Nanobody replacements against the major membrane immunogen

The target was the major membrane immunogen (membrane-anchored lipoprotein) from Polynucleobacter: MNKYTILIMLFSTCLIAACSKSDNTKLSAEKSLELSKKCSDQSIIAFKQLGFKVGTTDFYENHYNNKLNKCFILIQSPIATASANKQLIDAFELKSYAYWEVRFDNKKLENAFQVCEITIPNEPKKLCKSADDFDKFVSAYMNE

The starting nanobody, numbered sequentially along its chain, was: EVQLVESGGGLVQAGGSLRLSCVASGITVSKETLAWYRQPPGNERDWVATIRKENPVYADSVKGRFTVSRDNAKNTLYLQMNSLEPEDTATYYCWDFDKDIWGQGTLVTVSS

Backbone model:
């Protein structure tokens, strides 16, 4: 190839690389927004599919975690006729990442029983110690 | 250290009104999911109301008679109880769901 052909190809390559970089950035932003919207829509489905009802004291927050490329739903059930709980779940696969529960003594105000577990898929189950410990773990999934 | 202290309980005649307070320290009441529960003498604990942000939800037995509110400047959760009935007789507790912390309770007695 002559010097003129090489210069044209280098110029074209530079223009393609610049457009490709701009297109990749725009596509990444558009994909991230689309994934966040899909996460929000799926979280409503997951909430209902797991047996929770809108308009009760049960509630959820959702977050698309860009680092893990996963949609998380944090479901919270503060009413305690028998128990109250918090659950961090992958909204599409319905796999639990963390679970906290307290059951109340029906004759005493003090909690009779607590469960606090970290259940990241493909990792050994770990125990957490408290609602605060659970919340600290969950923060990494719900804020990044 | 998180602490919840209820007050305002007492003896009241049926049809009367009473306002309970839950003063919090170590938390910010506007940022927490807080609830009122009651335990009638010799009976199981009953859920009364829960508030998250500005969205209260009530048990059917108290809906329309009881109102939950907050005073963020005093870091205090309130329960306004109107049209009281003898069946509302109970020890009333404030609970922080996020921290899993209970107050010590305040007794309400509704006489006929």
């Amino acid at each position: 190839m002559n010097k003129y052909t090489i210069l044209i190809m280098l110029f074209s390559t530079c223009l393609i690389a610049a457009c490709s970089k701009s297109d990749n950035t725009k596509l990444s932003a558009e994909k991230s927004l689309e994934l966040s919207k899909k996460c929000s829509d799926q979280s409503i489905i997951a909430f209902k599919q797991l047996g929770f009802k809108v308009g009760t004291t049960d509630f959820y927050e959702n977050h698309y975690n860009n680092k893990l490329n996963k949609c998380f739903i944090l479901i919270q059930s503060p009413i305690a006729t028998a128990s109250a709980n918090k659950q961090l779940i992958d909204a599409f696969e319905l796999k639990s990442y963390a679970y906290w529960e307290v059951r109340f003594d029906n004759k005493k105000l003090e909690n009779a029983f607590q469960v606090c577990e970290i259940t990241i898929p493909n990792e050994p189950k770990k125990l957490c110690k408290s609602a605060d410990d659970f919340d600290k773990f969950v923060s990494a999934y719900m804020n990044e | 250290e998180v602490q919840l202290v209820e007050s305002g309980g007492g003896l009241v005649q049926a049809g009367g009104s009473l306002r309970l307070s839950c003063v919090a320290s170590g938390i910010t009441v506007s940022k927490e999911t807080l609830a009122w529960y009651r335990q009638p003498p010799g009976n199981e604990r009953d859920w009364v109301a829960t508030i998250r942000k500005e969205n209260p939800v009530y048990a059917d037995s108290v809906k329309g008679r009881f109102t939950v509110s907050r005073d963020n400047a005093k870091n205090t959760l309130y329960l306004q109880m109107n049209s009281l009935e003898p069946e509302d007789t109970a020890t009333y507790y404030c609970w922080d769901f996020d921290k899993d912390i209970w107050g010590q309770g305040t007794l309400v007695t509704v006489s006929s």

Every structure and every effect on binding described here came from computation, not from experiment.

With T33->V in CDR1 and T50->M in CDR2, one would expect the nanobody to bind much more tightly than the starting design. V33 kept threonine's contacts with target F59 and P78. T50 had only grazed target T57 and P78, whereas M50 lay against both and reached I79. Binder Y37 traded a backbone hydrogen bond with target P78 for contact with I79, and binder R52 lost its salt bridge to target E61. Better nonpolar coverage probably outweighed these losses, though neither replacement was tested alone. This design became the baseline.

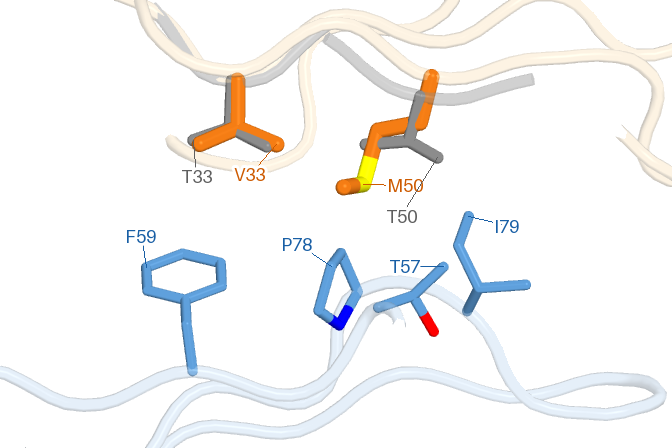
T33->V and T50->M beside target T57, F59, P78 and I79, with old side chains gray, new ones orange and target residues blue. In every panel, a dashed line is a polar contact in that particular model; a bond that most other predictions lack is treated as absent in the text.

The next change was F97->V in CDR3, and the predicted hold on the target was far looser. The phenylalanine had touched target Q76, S77, P78, A84, K86 and W100. With valine the nanobody could not be placed reliably, suggesting that a short, branched side chain could not fill this site. F97 stayed.

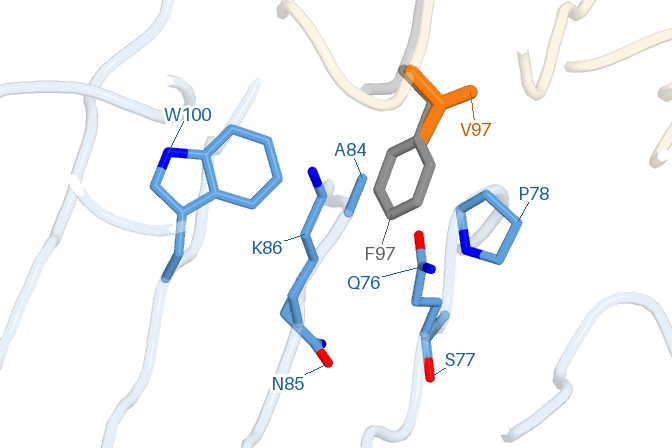
F97->V among target Q76, P78, A84, K86 and W100.

For this binder, R52->N in CDR2 with D100->N in CDR3 was predicted to hinder binding. The shorter N52 only brushed target F59, against which arginine had rested. N100 still met target W100 and V102 but lacked aspartate's hydrogen bond to target N111. Either loss could have mattered, and neither replacement was kept.

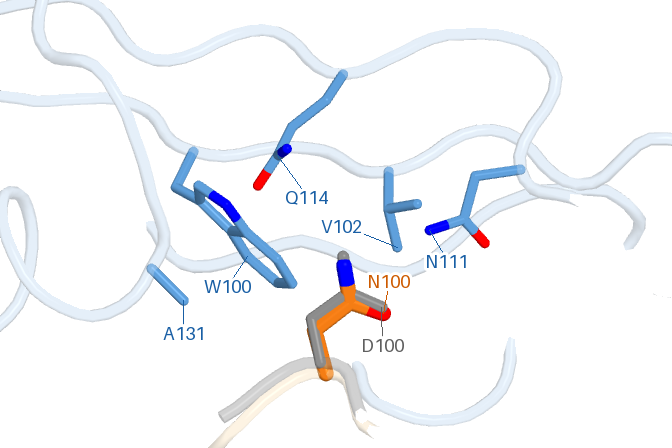
D100->N near target W100, V102 and N111.

The design with D98->L and D100->N, both in CDR3, was expected to bind far less tightly than the baseline. L98 preserved the hydrogen bond to target K86, which used the binder's backbone. N100 retained target W100 but lost V102 and N111, and binder R45 lost its hydrogen bond to the backbone of target K108. The drop exceeded that of the previous N100 design, hinting that leucine suited position 98 poorly. The baseline stood.

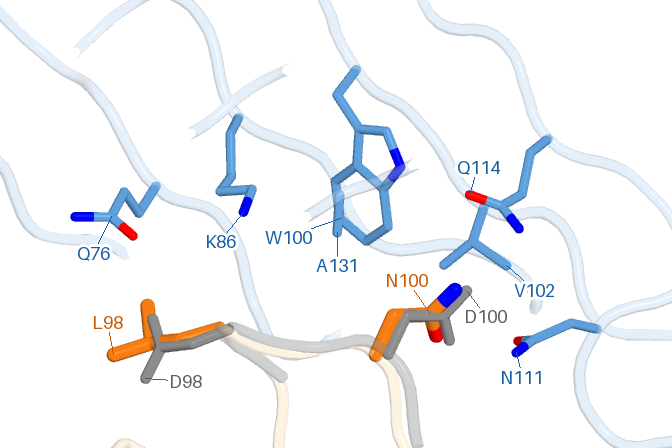
D98->L and D100->N near target K86, W100, V102 and N111.

Replacing V33->Y and R52->Y together gave a much looser predicted binder than the baseline. Both tyrosines touched target F59, but position 33 no longer reached target P78. Two large rings may have crowded a patch where valine had fitted against both residues. The pair was dropped.

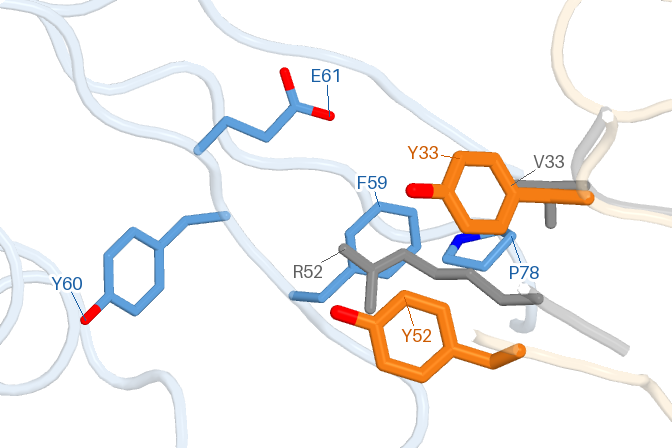
V33->Y and R52->Y around target F59 and P78.

For V33->A with F97->L, the computed verdict was strongly unfavorable. No dependable complex emerged, so the new contacts were unknown. Alanine offered less surface to target F59 and P78, and leucine removed the flat ring from beside target P78 and W100. This design could not separate the two effects and was set aside.

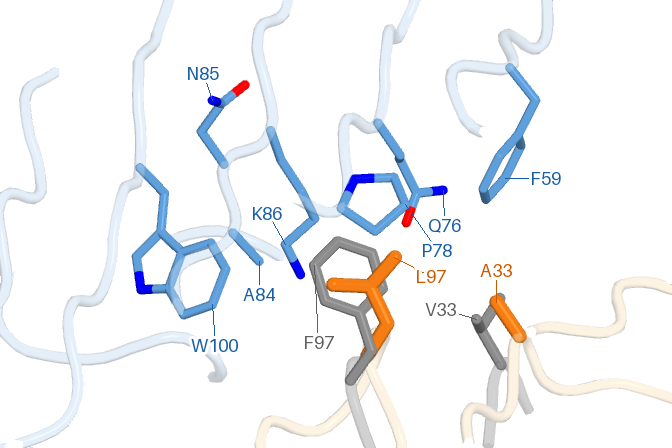
V33->A and F97->L with target F59, P78, A84 and W100.

One would expect the design with K99->H and D100->M in CDR3 to bind about as tightly as the baseline. Lysine had only skimmed target A131 and D132, and histidine found no lasting partner. M100 covered target W100 and V102 without the N111 hydrogen bond, so that bond appeared dispensable here. Binder V57 gained contact with target T56, while binder Q39, W95 and D98 lost their links to target K107, A84 and K86, respectively. The baseline was retained.

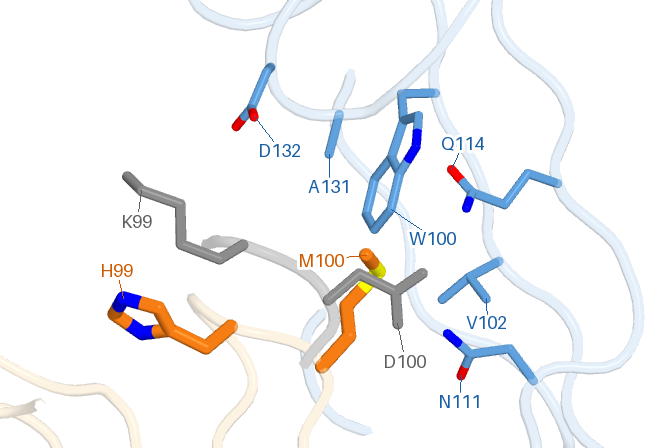
K99->H and D100->M near target W100, V102, N111, A131 and D132.

With M50->L and F97->N, the modelled hold on the target was far looser, and the binding position was uncertain. Leucine was still nonpolar but shorter than the methionine that spanned target T57, P78 and I79. Asparagine put a small polar group where the ring had been, the likelier cause given the earlier results at 97. Neither was adopted.

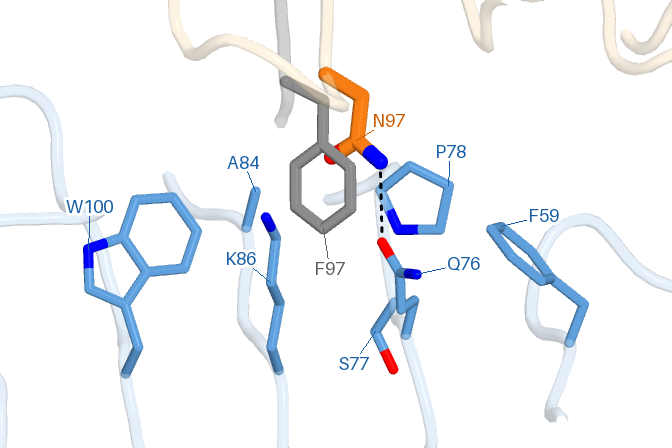
F97->N among target Q76, P78, A84, K86 and W100.

Combining M50->Y with F97->D was predicted to hinder binding severely. Again there was no trustworthy structure. Burying a charged aspartate against target P78, A84 and W100 would probably be costly, even with K86 nearby, and that obscured any effect of tyrosine at 50. The baseline was unchanged.

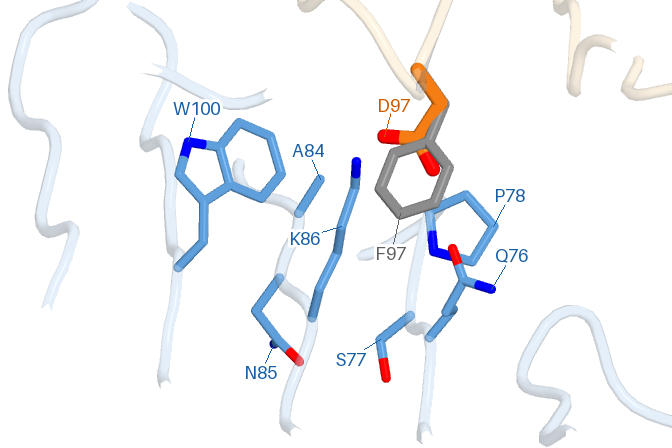
F97->D, laid onto the earlier design's pose, among target P78, A84, K86 and W100.

The design with F97->Y and D98->I was expected to bind far less tightly than the baseline. Yet Y97 kept the ring's contacts and added hydrogen bonds to the backbone of target S77 and N85, while I98 kept its backbone bond to target K86. The contacts did not explain the drop. A buried hydroxyl or a nonpolar residue at 98 might have been responsible, and both were discarded.

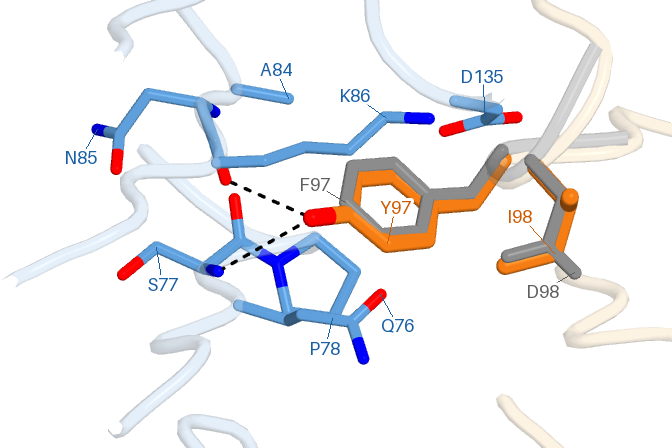
F97->Y and D98->I near target S77, P78, N85, K86 and D135.

V33->I with R52->K produced a looser predicted binder than the baseline. Both new residues touched target F59, but I33 lost target P78, as tyrosine had, and binder Q39 lost its hydrogen bond to the backbone of target K107. Even one extra carbon may have spoiled the fit at 33, although lysine could have contributed. V33 and R52 remained.

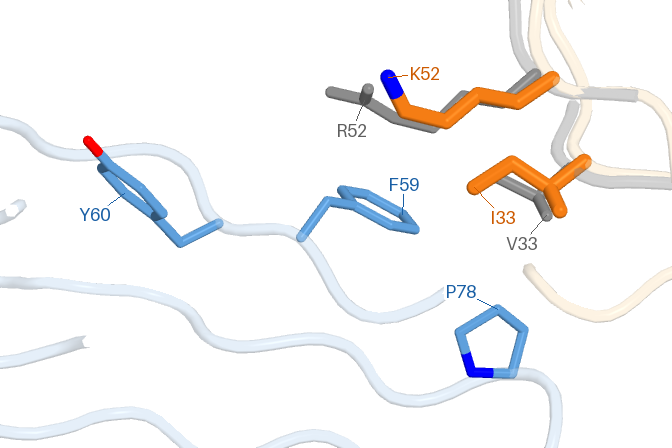
V33->I and R52->K beside target F59 and P78.

When F97->L and D98->Q were evaluated together, the computed call was strongly unfavorable. The model did not settle on a complex, so it was unclear whether the backbone bond from 98 to target K86 survived. The missing ring at 97 was again the main suspect, and the pair was rejected.

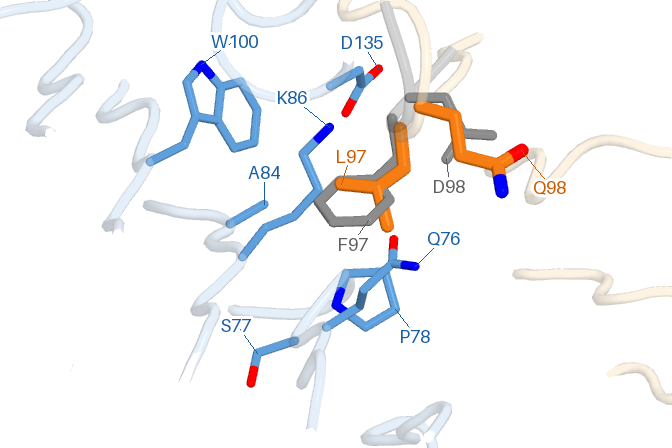
F97->L and D98->Q near target P78, K86, W100 and D135.

With F97->L alone, one would expect much weaker binding than the baseline's. The nanobody again had no reliable position, so this replacement sufficed to account for both earlier L97 results. Nonpolar character was apparently not enough, and the site between target Q76, P78, K86 and W100 seemed to need a broad, flat ring. F97 was kept.

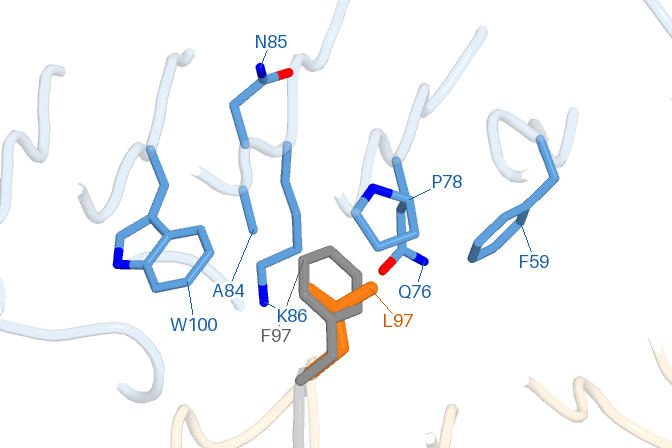
F97->L among target Q76, P78, A84, K86 and W100.

The next change was V57->T in CDR2, and the predicted hold was tighter. Both the old and new side chains rested against the target's own T57, so the contacts gave no explanation. Threonine has valine's shape with a hydroxyl in place of a methyl, which may have suited a partly exposed spot. This design became the baseline.

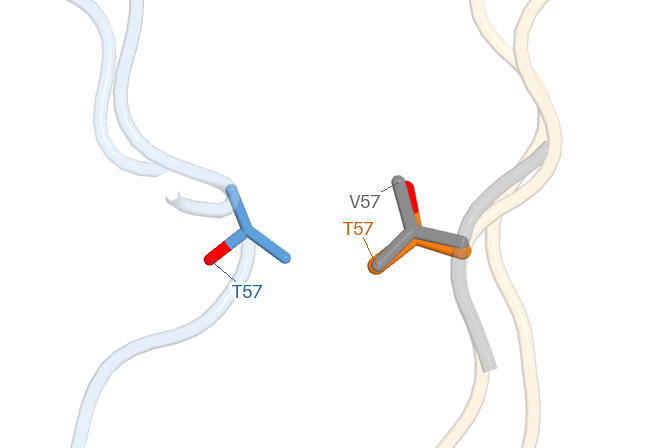
Binder V57->T next to target T57.

For this binder, R52->N with F97->H was predicted to hinder binding greatly, and no credible complex was found. Asparagine at 52 had earlier made poor contact with target F59. Histidine is aromatic, but smaller and more polar than phenylalanine, and probably matched target P78, A84 and W100 less well. Neither was carried forward.

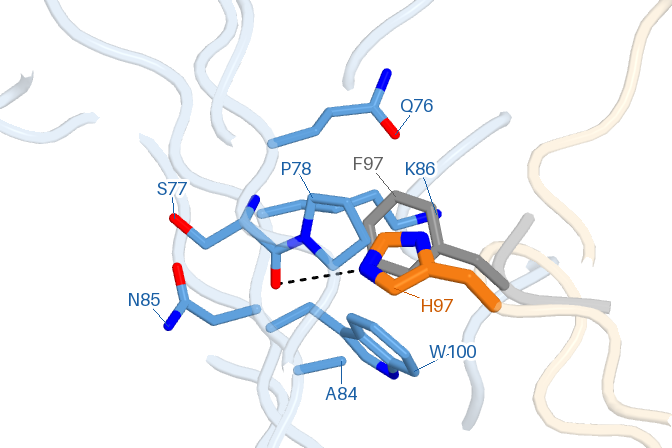
F97->H among target P78, A84, N85, K86 and W100.

The K99->N design was expected to bind about as well as the baseline. Lysine's faint contact with target A131 disappeared, binder W95 gained contact with target P78, and binder T57 lost touch with target T57. As with histidine, position 99 seemed to contribute little in this setting. Lysine stayed.

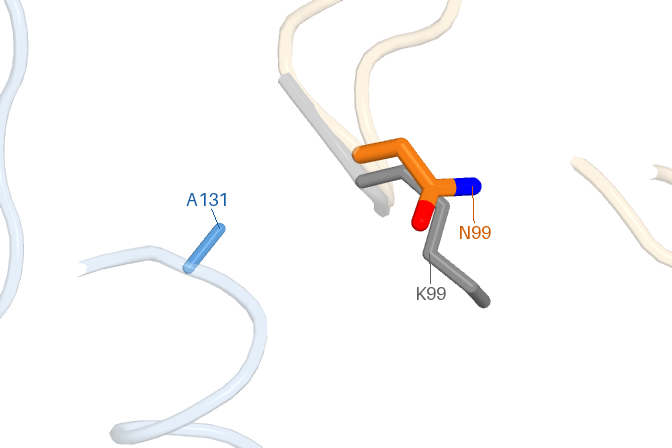
K99->N near target A131.

N55->T in CDR2 with D98->N in CDR3 gave a tighter predicted binder than the baseline. Position 55 had no persistent target contact before or after. N98 kept the backbone bond to target K86, and binder K99 gained a salt bridge to target D132. Removing a negative charge near target D132 and D135 while staying small and polar may have helped, but D98->N was not tested alone. Both replacements entered the baseline.

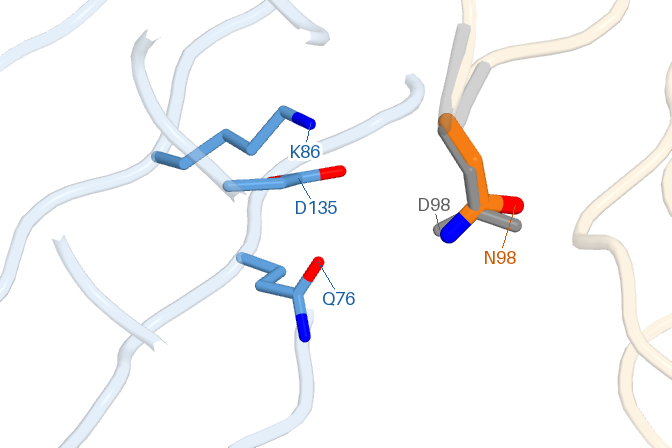
D98->N near target Q76, K86 and D135.

For R52->P with D100->Q, the computed call was strongly unfavorable. Proline gave up target F59 and may have distorted CDR2, while Q100 retained target W100 but lost V102 and N111. Binder Y37, R45 and T57 lost their links to target F104, D105 and T57, respectively. New hydrogen bonds from binder Y37 to the backbone of target P78 and A80, and a salt bridge from binder K53 to target E61, apparently did not compensate. The baseline stood.

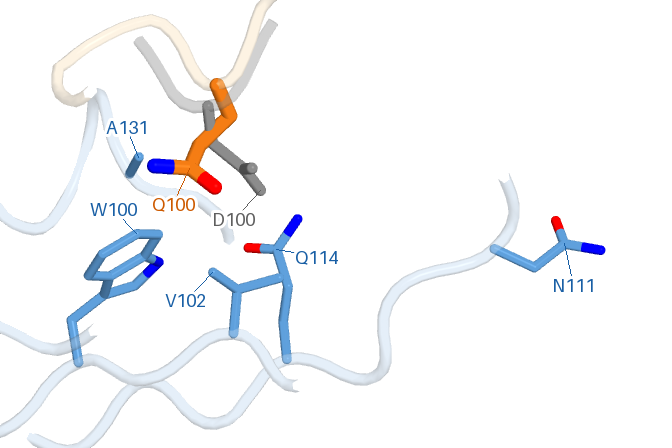
D100->Q near target W100, V102 and N111.

The best design carried T33->V, T50->M, N55->T, V57->T and D98->N, and was predicted to bind far better than the start, with a confidently modelled interface: EVQLVESGGGLVQAGGSLRLSCVASGITVSKEVLAWYRQPPGNERDWVAMIRKETPTYADSVKGRFTVSRDNAKNTLYLQMNSLEPEDTATYYCWDFNKDIWGQGTLVTVSS

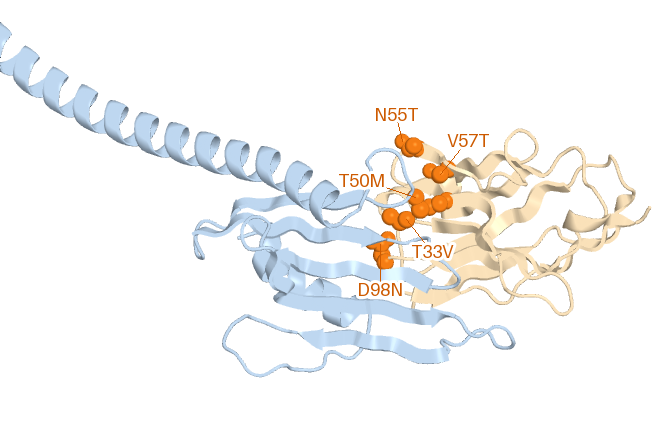
The whole final complex, with the target pale blue, the binder pale orange and side chains that differ from the start as orange spheres.

Above all, the predictions favored phenylalanine at binder position 97, among target Q76, S77, P78, A84, N85, K86 and W100. Every design that replaced it fared far worse, although only valine and leucine were tested alone. They also favored compact valine at 33 against target F59 and P78, methionine at 50 across target T57, P78 and I79, arginine at 52 on target F59, and threonine at 57.

In CDR3, they favored asparagine at 98, adopted together with T55, and leaned against leucine or isoleucine there. K99 reached target D132 in the best design. Position 100 did best when covering both target W100 and V102, as aspartate and methionine did, while designs with asparagine or glutamine fell behind. Binder Y37, W47, Y93, W95 and W102 covered target I79, F104 and L109 between them, and binder Q39 and R45 bonded to the target's 105–108 backbone, but none was varied. The predictions argued against enlarging position 33, shortening position 52, or trading nonpolar fit for extra hydrogen bonds.